Researcher: What is the target, and where does the binder sit on it?

Modeller: It is a cyclophilin-like domain-containing protein from Bacteroidota, possibly just one domain of it. The binder, a nanobody, is modelled against two helical stretches and nearby loops. Every structure and binding effect here is computed, not measured.

Researcher: The target sequence is: MKIRIKGNSVRLRLTKSDVQALRETGNVSESTVISPGNIFTYILQKNTEAPRMYCSFSEGKMTVHLPHDKLCTLIYTEEIGVQDYAENGQEGGLFLLVEKDLKCLDTTSEDQSDMFDNPKTSC

The starting nanobody is: QWQLVESGGGLVQAGGSLRLSCTASGFTVSKYVMGWYRQTAGNEREWVAFIDESGTTVYADSVKGRFTISRDNAKNTVYLQMNSLKPEDTAVYYCAAIDMKTFKISWGQGTPVTVSS

The two are predicted to dock like this:
């Protein structure tokens, strides 16, 4: 699972194996040791109690929550991604995008075998 | 040759019930995520209900408590029991099989359902 943060925007990209893990266990997690004793973790979490997508952050863990309809759209349909805006105290809120990681011919250094087919040839 | 054949659609009054059937040939329904989508004129197909390989079911919020998906492995058939039908349920209903290895979807031809007020 890949993360991109730019301004008031958080984007998660899921491989096929990430979507399977989300379906089977209800979450996908990735951790990076930033410096000794300092771990950043980002999590995509099923949350059927939530009416909308939202993001929580505590103790080095960023969690993007997926409500039921968004989760099932992502897993069981051909939709490339699901999105929402969450309140964060900023104008326009936090943009949240969770999408399938699409194959790209321009990316030569990355193993793309677990990525989804791209209807377009360029990224 | 893979085929999905839907039946059981028709005209029904609001508050009524219908049972849709989807019979598969060329593959075994219990090896796939099976489900129902629906489509109204001028709109994209929306998912309605799924039953996975283990028999676990999921429903869209708009149909939860009114619709029930089920599977009969001996008949290689999936059903959608639709109760307490509303005019908003009027659509063409499609049976689908999802290969969870490839994420490719195979579609039936569709069966129209009309709910009159």
């Amino acid at each position: 699972m890949k993360i991109r943060i730019k301004g008031n925007s958080v984007r998660l990209r899921l491989t096929k194996s990430d979507v399977q893990a989300l379906r089977e266990t209800g979450n996908v997690s990735e951790s990076t040791v930033i410096s000794p004793g300092n771990i950043f973790t980002y999590i995509l979490q099923k949350n059927t109690e939530a009416p909308r997508m939202y993001c929580s952050f505590s103790e080095g863990k960023m969690t993007v929550h997926l409500p039921h309809d968004k989760l099932c759209t992502l897993i069981y349909t051909e939709e490339i991604g699901v999105q929402d805006y969450a309140e964060n105290g900023q104008e326009g809120g936090l943009f949240l995008l969770v999408e399938k990681d699409l194959k790209c011919l321009d990316t030569t250094s990355e193993d793309q075998s677990d990525m989804f087919d791209n209807p377009k040839t360029s990224c | 040759q893979w085929q999905l054949v839907e039946s059981g659609g028709g005209l029904v009054q609001a508050g009524g019930s219908l049972r849709l059937s989807c019979t598969a040939s060329g593959f075994t329904v219990s090896k796939y995520v099976m489900g129902w989508y629906r489509q109204t004129a001028g709109n994209e197909r929306e998912w309605v209900a799924f039953i996975d390989e283990s028999g676990t079911t999921v429903y869209a919020d708009s149909v939860k408590g009114r619709f029930t998906i089920s599977r009969d492995n001996a008949k290689n058939t999936v059903y959608l029991q639709m109760n307490s039908l509303k005019p908003e349920d009027t659509a063409v209903y499609y049976c689908a099989a999802i290969d969870m290895k490839t994420f490719k979807i195979s579609w039936g031809q569709g069966t129209p359902v009309t709910v009159s007020s």

Numbering runs sequentially along each chain, not by an antibody scheme. Each step mutates the incumbent, the best design so far. Does M100N with K101F, in CDR3, improve binding, or is it a liability?

Modeller: It's predicted to be a severe liability. Binder M100 lies against target R23 and makes a backbone hydrogen bond to target Q20, while binder K101 only grazes target K16 and Q20. The variant has no reliable pose, and this step cannot divide the blame.

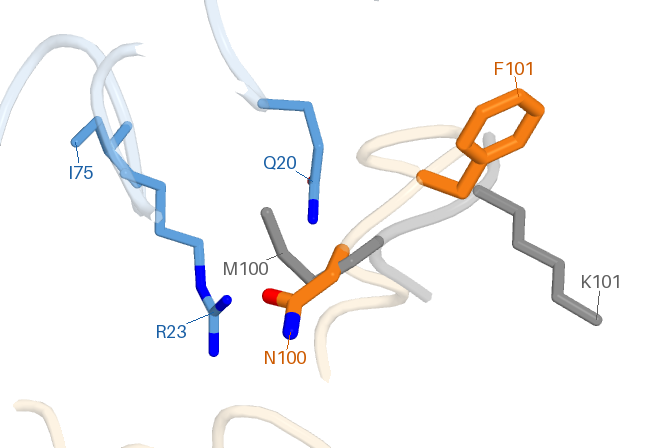
M100N and K101F near target Q20, R23 and I75, with old side chains gray, new ones orange and target residues blue. The close-ups each come from a single predicted structure, whose polar contacts are dashed; the text counts only contacts that most of the models share.

Researcher: I'm deciding whether to order M100S. Does it bind better or worse than the incumbent?

Modeller: Far worse; predicted binding drops. Serine is probably too short to replace methionine's packing against target R23, though the variant cannot be placed with confidence.

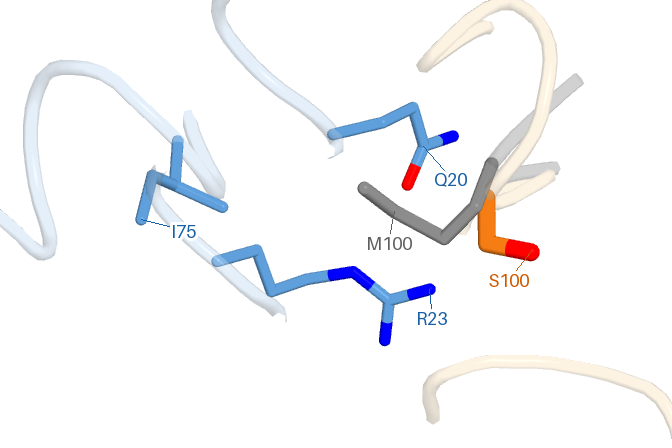
M100S laid onto the earlier design's pose, with target Q20, R23 and I75.

Researcher: Will F103Y, in CDR3, let the binder engage the target more strongly?

Modeller: No, much less strongly, by prediction. Binder F103 nestles among target K16, V19, Q20 and F116. An added hydroxyl may be hard to fit or bury there, but no dependable pose confirms that.

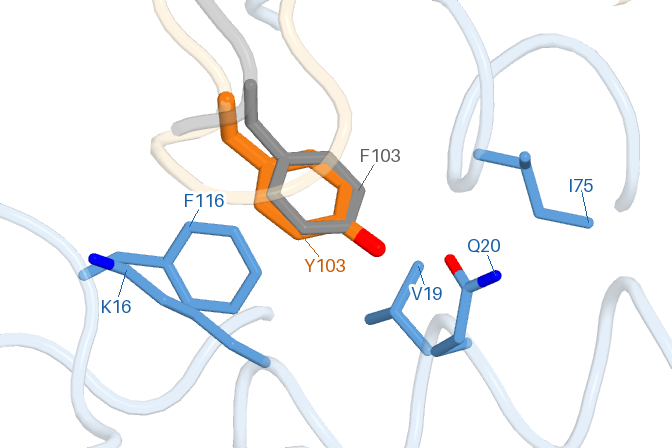
F103Y among target K16, V19, Q20 and F116.

Researcher: True or false: F50Y, in CDR2, would cost the binder some binding.

Modeller: True, much of the predicted binding is lost. Binder F50 rests against target Y76. The tyrosine's placement is uncertain; its hydroxyl might crowd that contact or be buried without a partner.

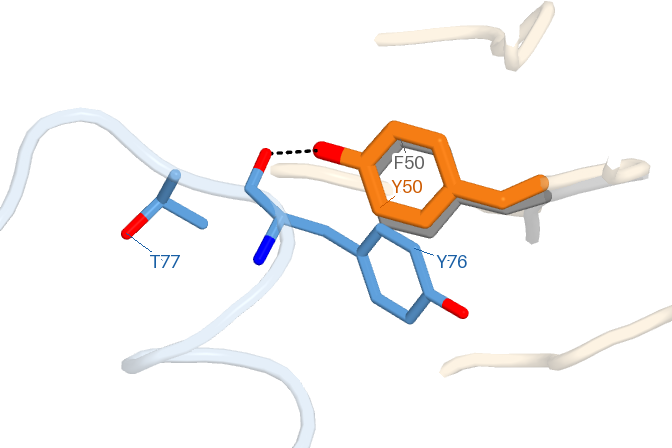
F50Y beside target Y76 and T77.

Researcher: Does E53D, also in CDR2, improve binding, or is it a liability?

Modeller: It's a predicted liability. Binder E53 forms a salt bridge with target R23. Aspartate keeps the charge but is one carbon shorter, so reach may matter, although its own contacts are unresolved.

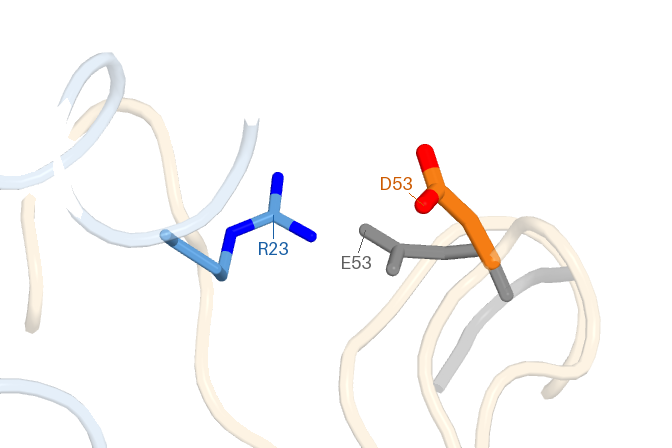
E53D beside target R23.

Researcher: Would an M100Y variant bind better or worse than the incumbent?

Modeller: Worse; computed binding drops steeply, and no convincing pose emerges. A rigid ring may not settle against target R23 as flexible methionine does.

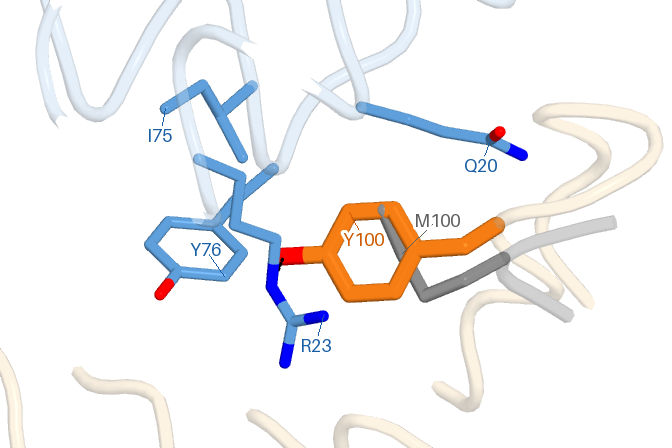
M100Y with target Q20, R23, I75 and Y76.

Researcher: Will V33G, in CDR1, together with E53K make the binder engage more strongly?

Modeller: No, far less strongly, the prediction says. Glycine removes a side chain that touches target Y76, and lysine puts a positive charge where glutamate pairs with target R23. Either could hurt, but the mutations come together and leave no trustworthy pose.

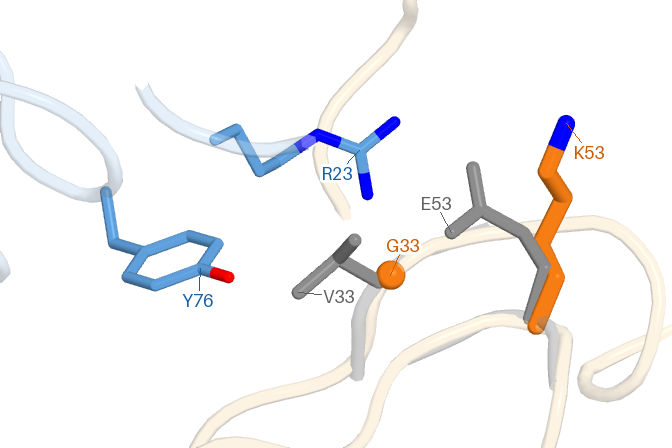
V33G and E53K laid onto the earlier design's pose, with target R23 and Y76.

Researcher: True or false: M100Q with T102Q would cost some binding.

Modeller: True, predicted binding is lost. In CDR3, T102 only brushes target K16, so disturbing methionine's contact with target R23 seems the likelier cause. Neither mutation is isolated, however, and the new contacts are uncertain.

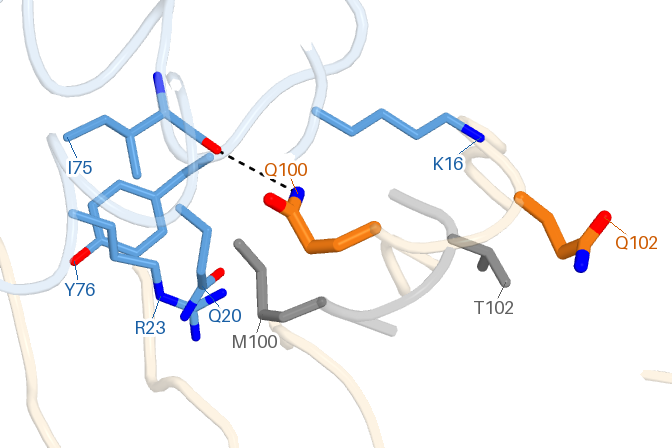
M100Q and T102Q near target K16, Q20 and R23.

Researcher: Is I98K, in CDR3, an improvement or a liability?

Modeller: Neither; it's predicted to be neutral, so the starting design remains the incumbent. Lysine keeps isoleucine's packing against target Y76 and adds hydrogen bonds to the backbone of target I75, Y76 and T77. Binder D52 also gains a salt bridge with target R23. The new charge sits near the target's K100, though, and that repulsion, or the cost of shedding water, may cancel the gains.

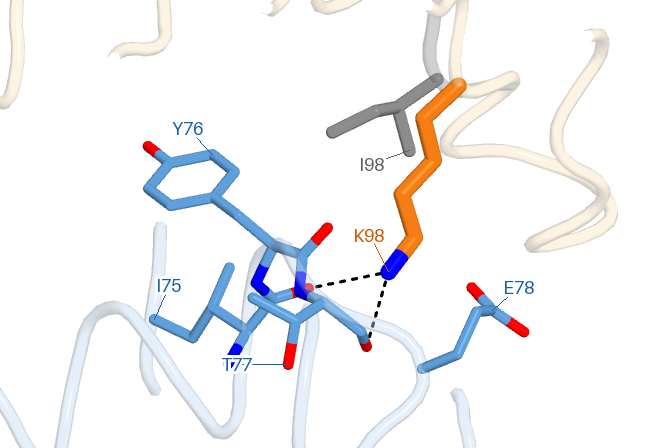
I98K with target I75, Y76, T77 and E78.

Researcher: I'm considering ordering M100I. Better or worse than the incumbent?

Modeller: Much worse; modelled binding drops, with no credible pose. Isoleucine is hydrophobic too, but branches close to the backbone. In this version of the binder, that may upset the loop's fit against target Q20 and R23.

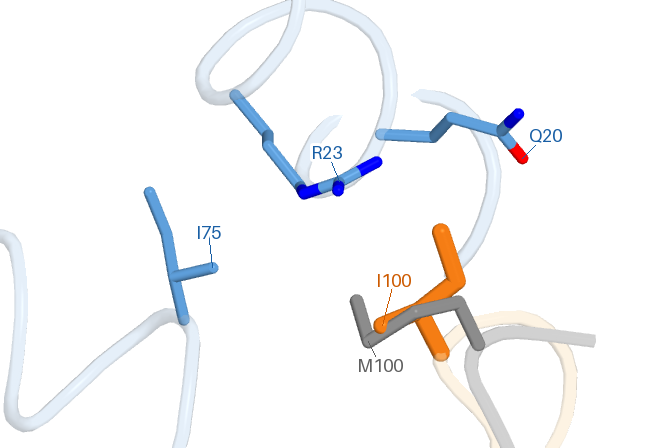
M100I near target Q20, R23 and I75.

Researcher: Will D52E, in CDR2, let the binder engage more strongly?

Modeller: Yes, more strongly, by prediction, and this variant becomes the incumbent. Aspartate scarcely reaches target R23, whereas glutamate hydrogen-bonds to target Y76. The charge is unchanged, so the extra carbon probably helps by bringing the carboxylate within reach of a partner.

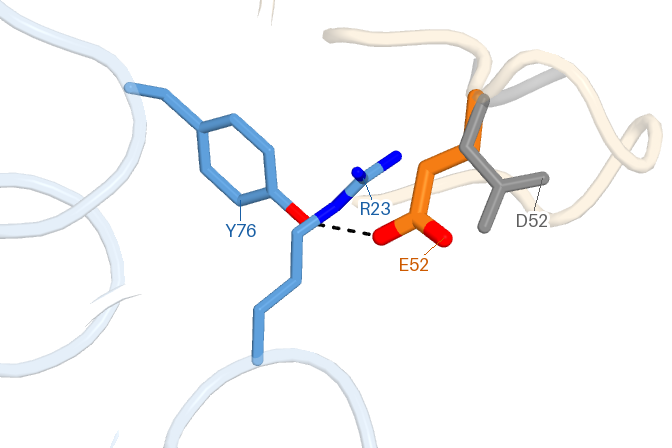
D52E with target R23 and Y76.

Researcher: True or false: F103L would cost this incumbent some binding.

Modeller: True, and the predicted loss is large. Leucine is hydrophobic but lacks the flat ring that meets target K16, V19, Q20 and F116, and its pose is unresolved. Taken with F103Y, this suggests a patch that closely fits phenylalanine.

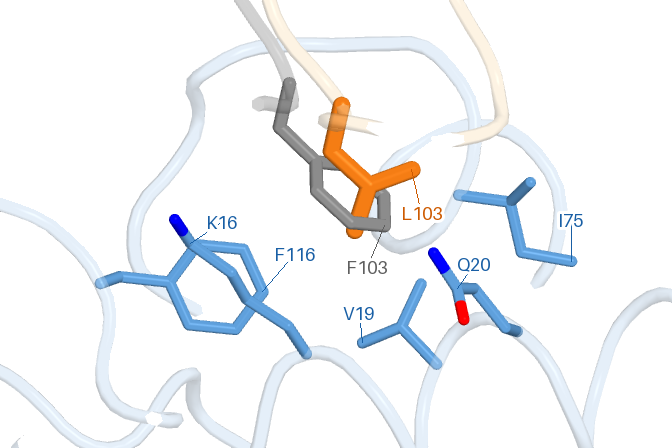
F103L among target K16, V19, Q20 and F116.

Researcher: Does K101V improve binding, or is it a liability?

Modeller: Neither; it's computed to be neutral and isn't kept. Valine, like lysine, only skims target K16 and Q20, so this side chain appears to contribute little.

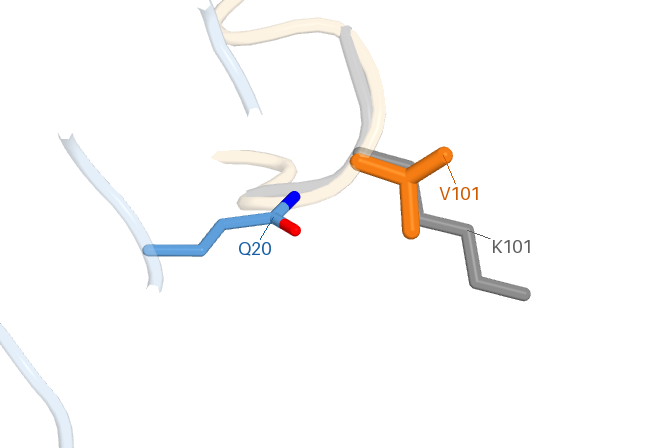
K101V beside target Q20.

Researcher: Suppose I order M100I with I105F, both in CDR3. Better or worse than the incumbent?

Modeller: Neither, predicted binding is about the same, and the pair isn't carried forward. Binder I100 retains methionine's contacts with target Q20 and R23. Binder F105 keeps isoleucine's packing against target T77 and E78 and also reaches target Y76. Elsewhere, binder K101 gains a backbone hydrogen bond to target Q20, and binder W107 meets target E78. In exchange, binder Y37 loses its packing with target T77, and binder Y59 its backbone hydrogen bond to target H68.

So M100I, damaging in the starting design, is tolerated here. Either I105F or the inherited D52E might compensate.

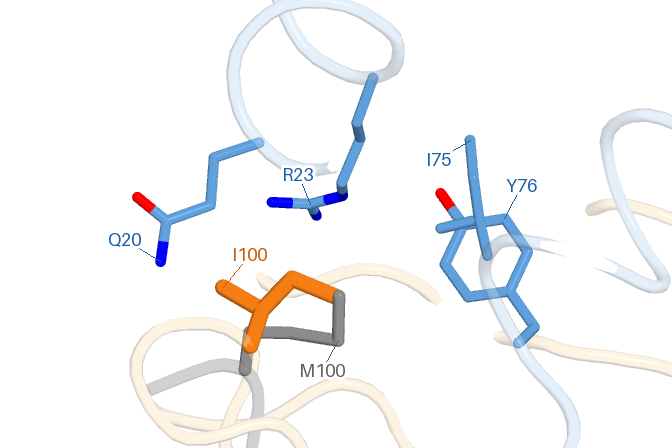
M100I with target Q20, R23, I75 and Y76.

Researcher: Will I105Y let the binder engage more strongly?

Modeller: Yes, it's predicted to bind more strongly, and it joins D52E in the incumbent. Isoleucine touches target T77 and E78. Tyrosine keeps both contacts, adds packing against target Y76 and hydrogen-bonds to the backbone of target Y76 and T77. A ring with a polar tip seems suited to this junction of helix and loop, where backbone groups can be left without partners.

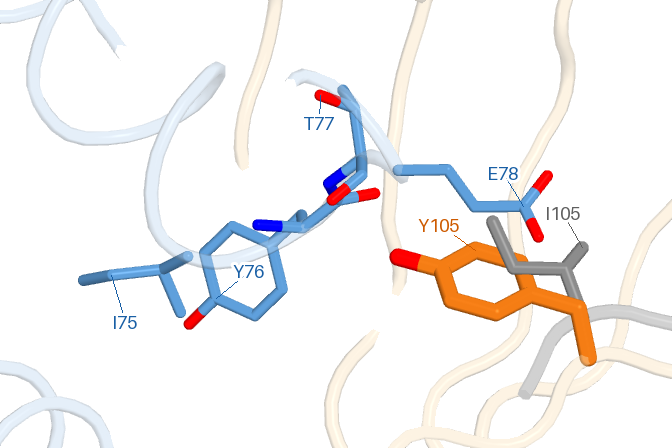
I105Y with target I75, Y76, T77 and E78.

Researcher: True or false: Y105K would cost the binder some binding.

Modeller: True, predicted binding falls sharply. Lysine gains a salt bridge with target E78 but gives up tyrosine's packing and hydrogen bonds. Other contacts present in the incumbent go too: binder W47's hydrogen bond to target T73, and the salt bridges from binder E52 to target R23 and binder K104 to target D117. The new charge pair apparently cannot repay all that.

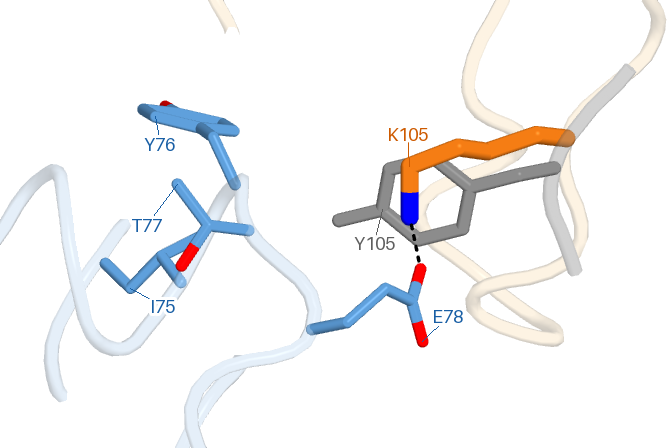
Y105K with target I75, Y76, T77 and E78.

Researcher: Does V58I with Y59R, in CDR2, improve binding, or is it a liability?

Modeller: It improves predicted binding, and both mutations enter the incumbent. Just before this step, binder V58 only grazes target H68 and C72; the larger isoleucine rests against target Y76. Binder R59 keeps tyrosine's backbone hydrogen bond to target H68, while binder K104 loses its salt bridge with target D117. The added packing is a plausible cause, but neither mutation can be credited alone.

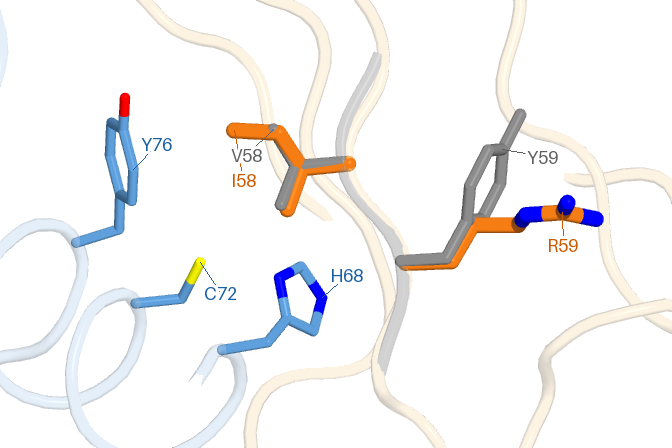
V58I and Y59R with target H68, C72 and Y76.

Researcher: I'm weighing an order for M100Q with F103D. Better or worse than the incumbent?

Modeller: Far worse; expected binding drops and no reliable pose remains. Binder M100 here lies against target R23 and Y76, and binder F103 against target K16, V19, Q20 and F116. Polar replacements probably forfeit much of that packing, though their separate effects are unknown.

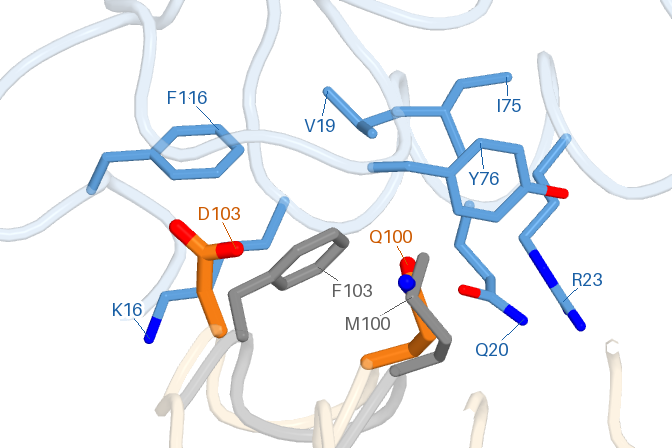
M100Q and F103D with target K16, V19, Q20, R23, Y76 and F116.

Researcher: Which design ranks best overall?

Modeller: The one carrying D52E, V58I, Y59R and I105Y. It is predicted to bind far better than the start, with a confidently modelled interface.

Its sequence is: QWQLVESGGGLVQAGGSLRLSCTASGFTVSKYVMGWYRQTAGNEREWVAFIEESGTTIRADSVKGRFTISRDNAKNTVYLQMNSLKPEDTAVYYCAAIDMKTFKYSWGQGTPVTVSS

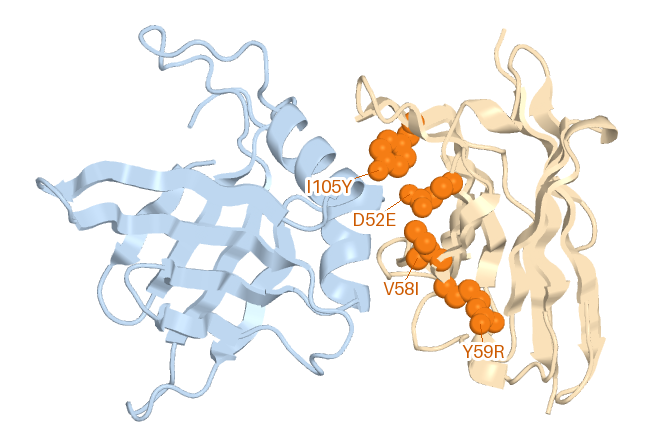
The whole final complex, with the target pale blue, the binder pale orange and side chains that differ from the start as orange spheres.

Researcher: What does this target want from a binder?

Modeller: The predictions favor surrounding target Y76 with hydrophobic and aromatic side chains, here binder V33, F50, I58, I98, M100 and Y105. They also favor hydrogen bonds to that residue, from binder E52 and, at its backbone, from binder Y37 and Y105. Binder W47, never varied, lies against target D69, C72 and T77, and binder R59, favored together with I58, makes a backbone hydrogen bond to target H68.

On the other helical stretch, they favor glutamate over aspartate at binder positions 52 and 53, both of which end up paired with target R23. Phenylalanine is preferred at binder 103, against target V19 and F116, and methionine is the safest choice at binder 100, with isoleucine tolerated only alongside other mutations.

In the binder, they argue against adding hydroxyls to F50 or F103, replacing F103 with leucine, or trading Y105 for lysine. Lysine at 98 and valine at 101 are tolerated without predicted gain. New polar contacts seem to pay best when they preserve the existing packing and bring no like charges together.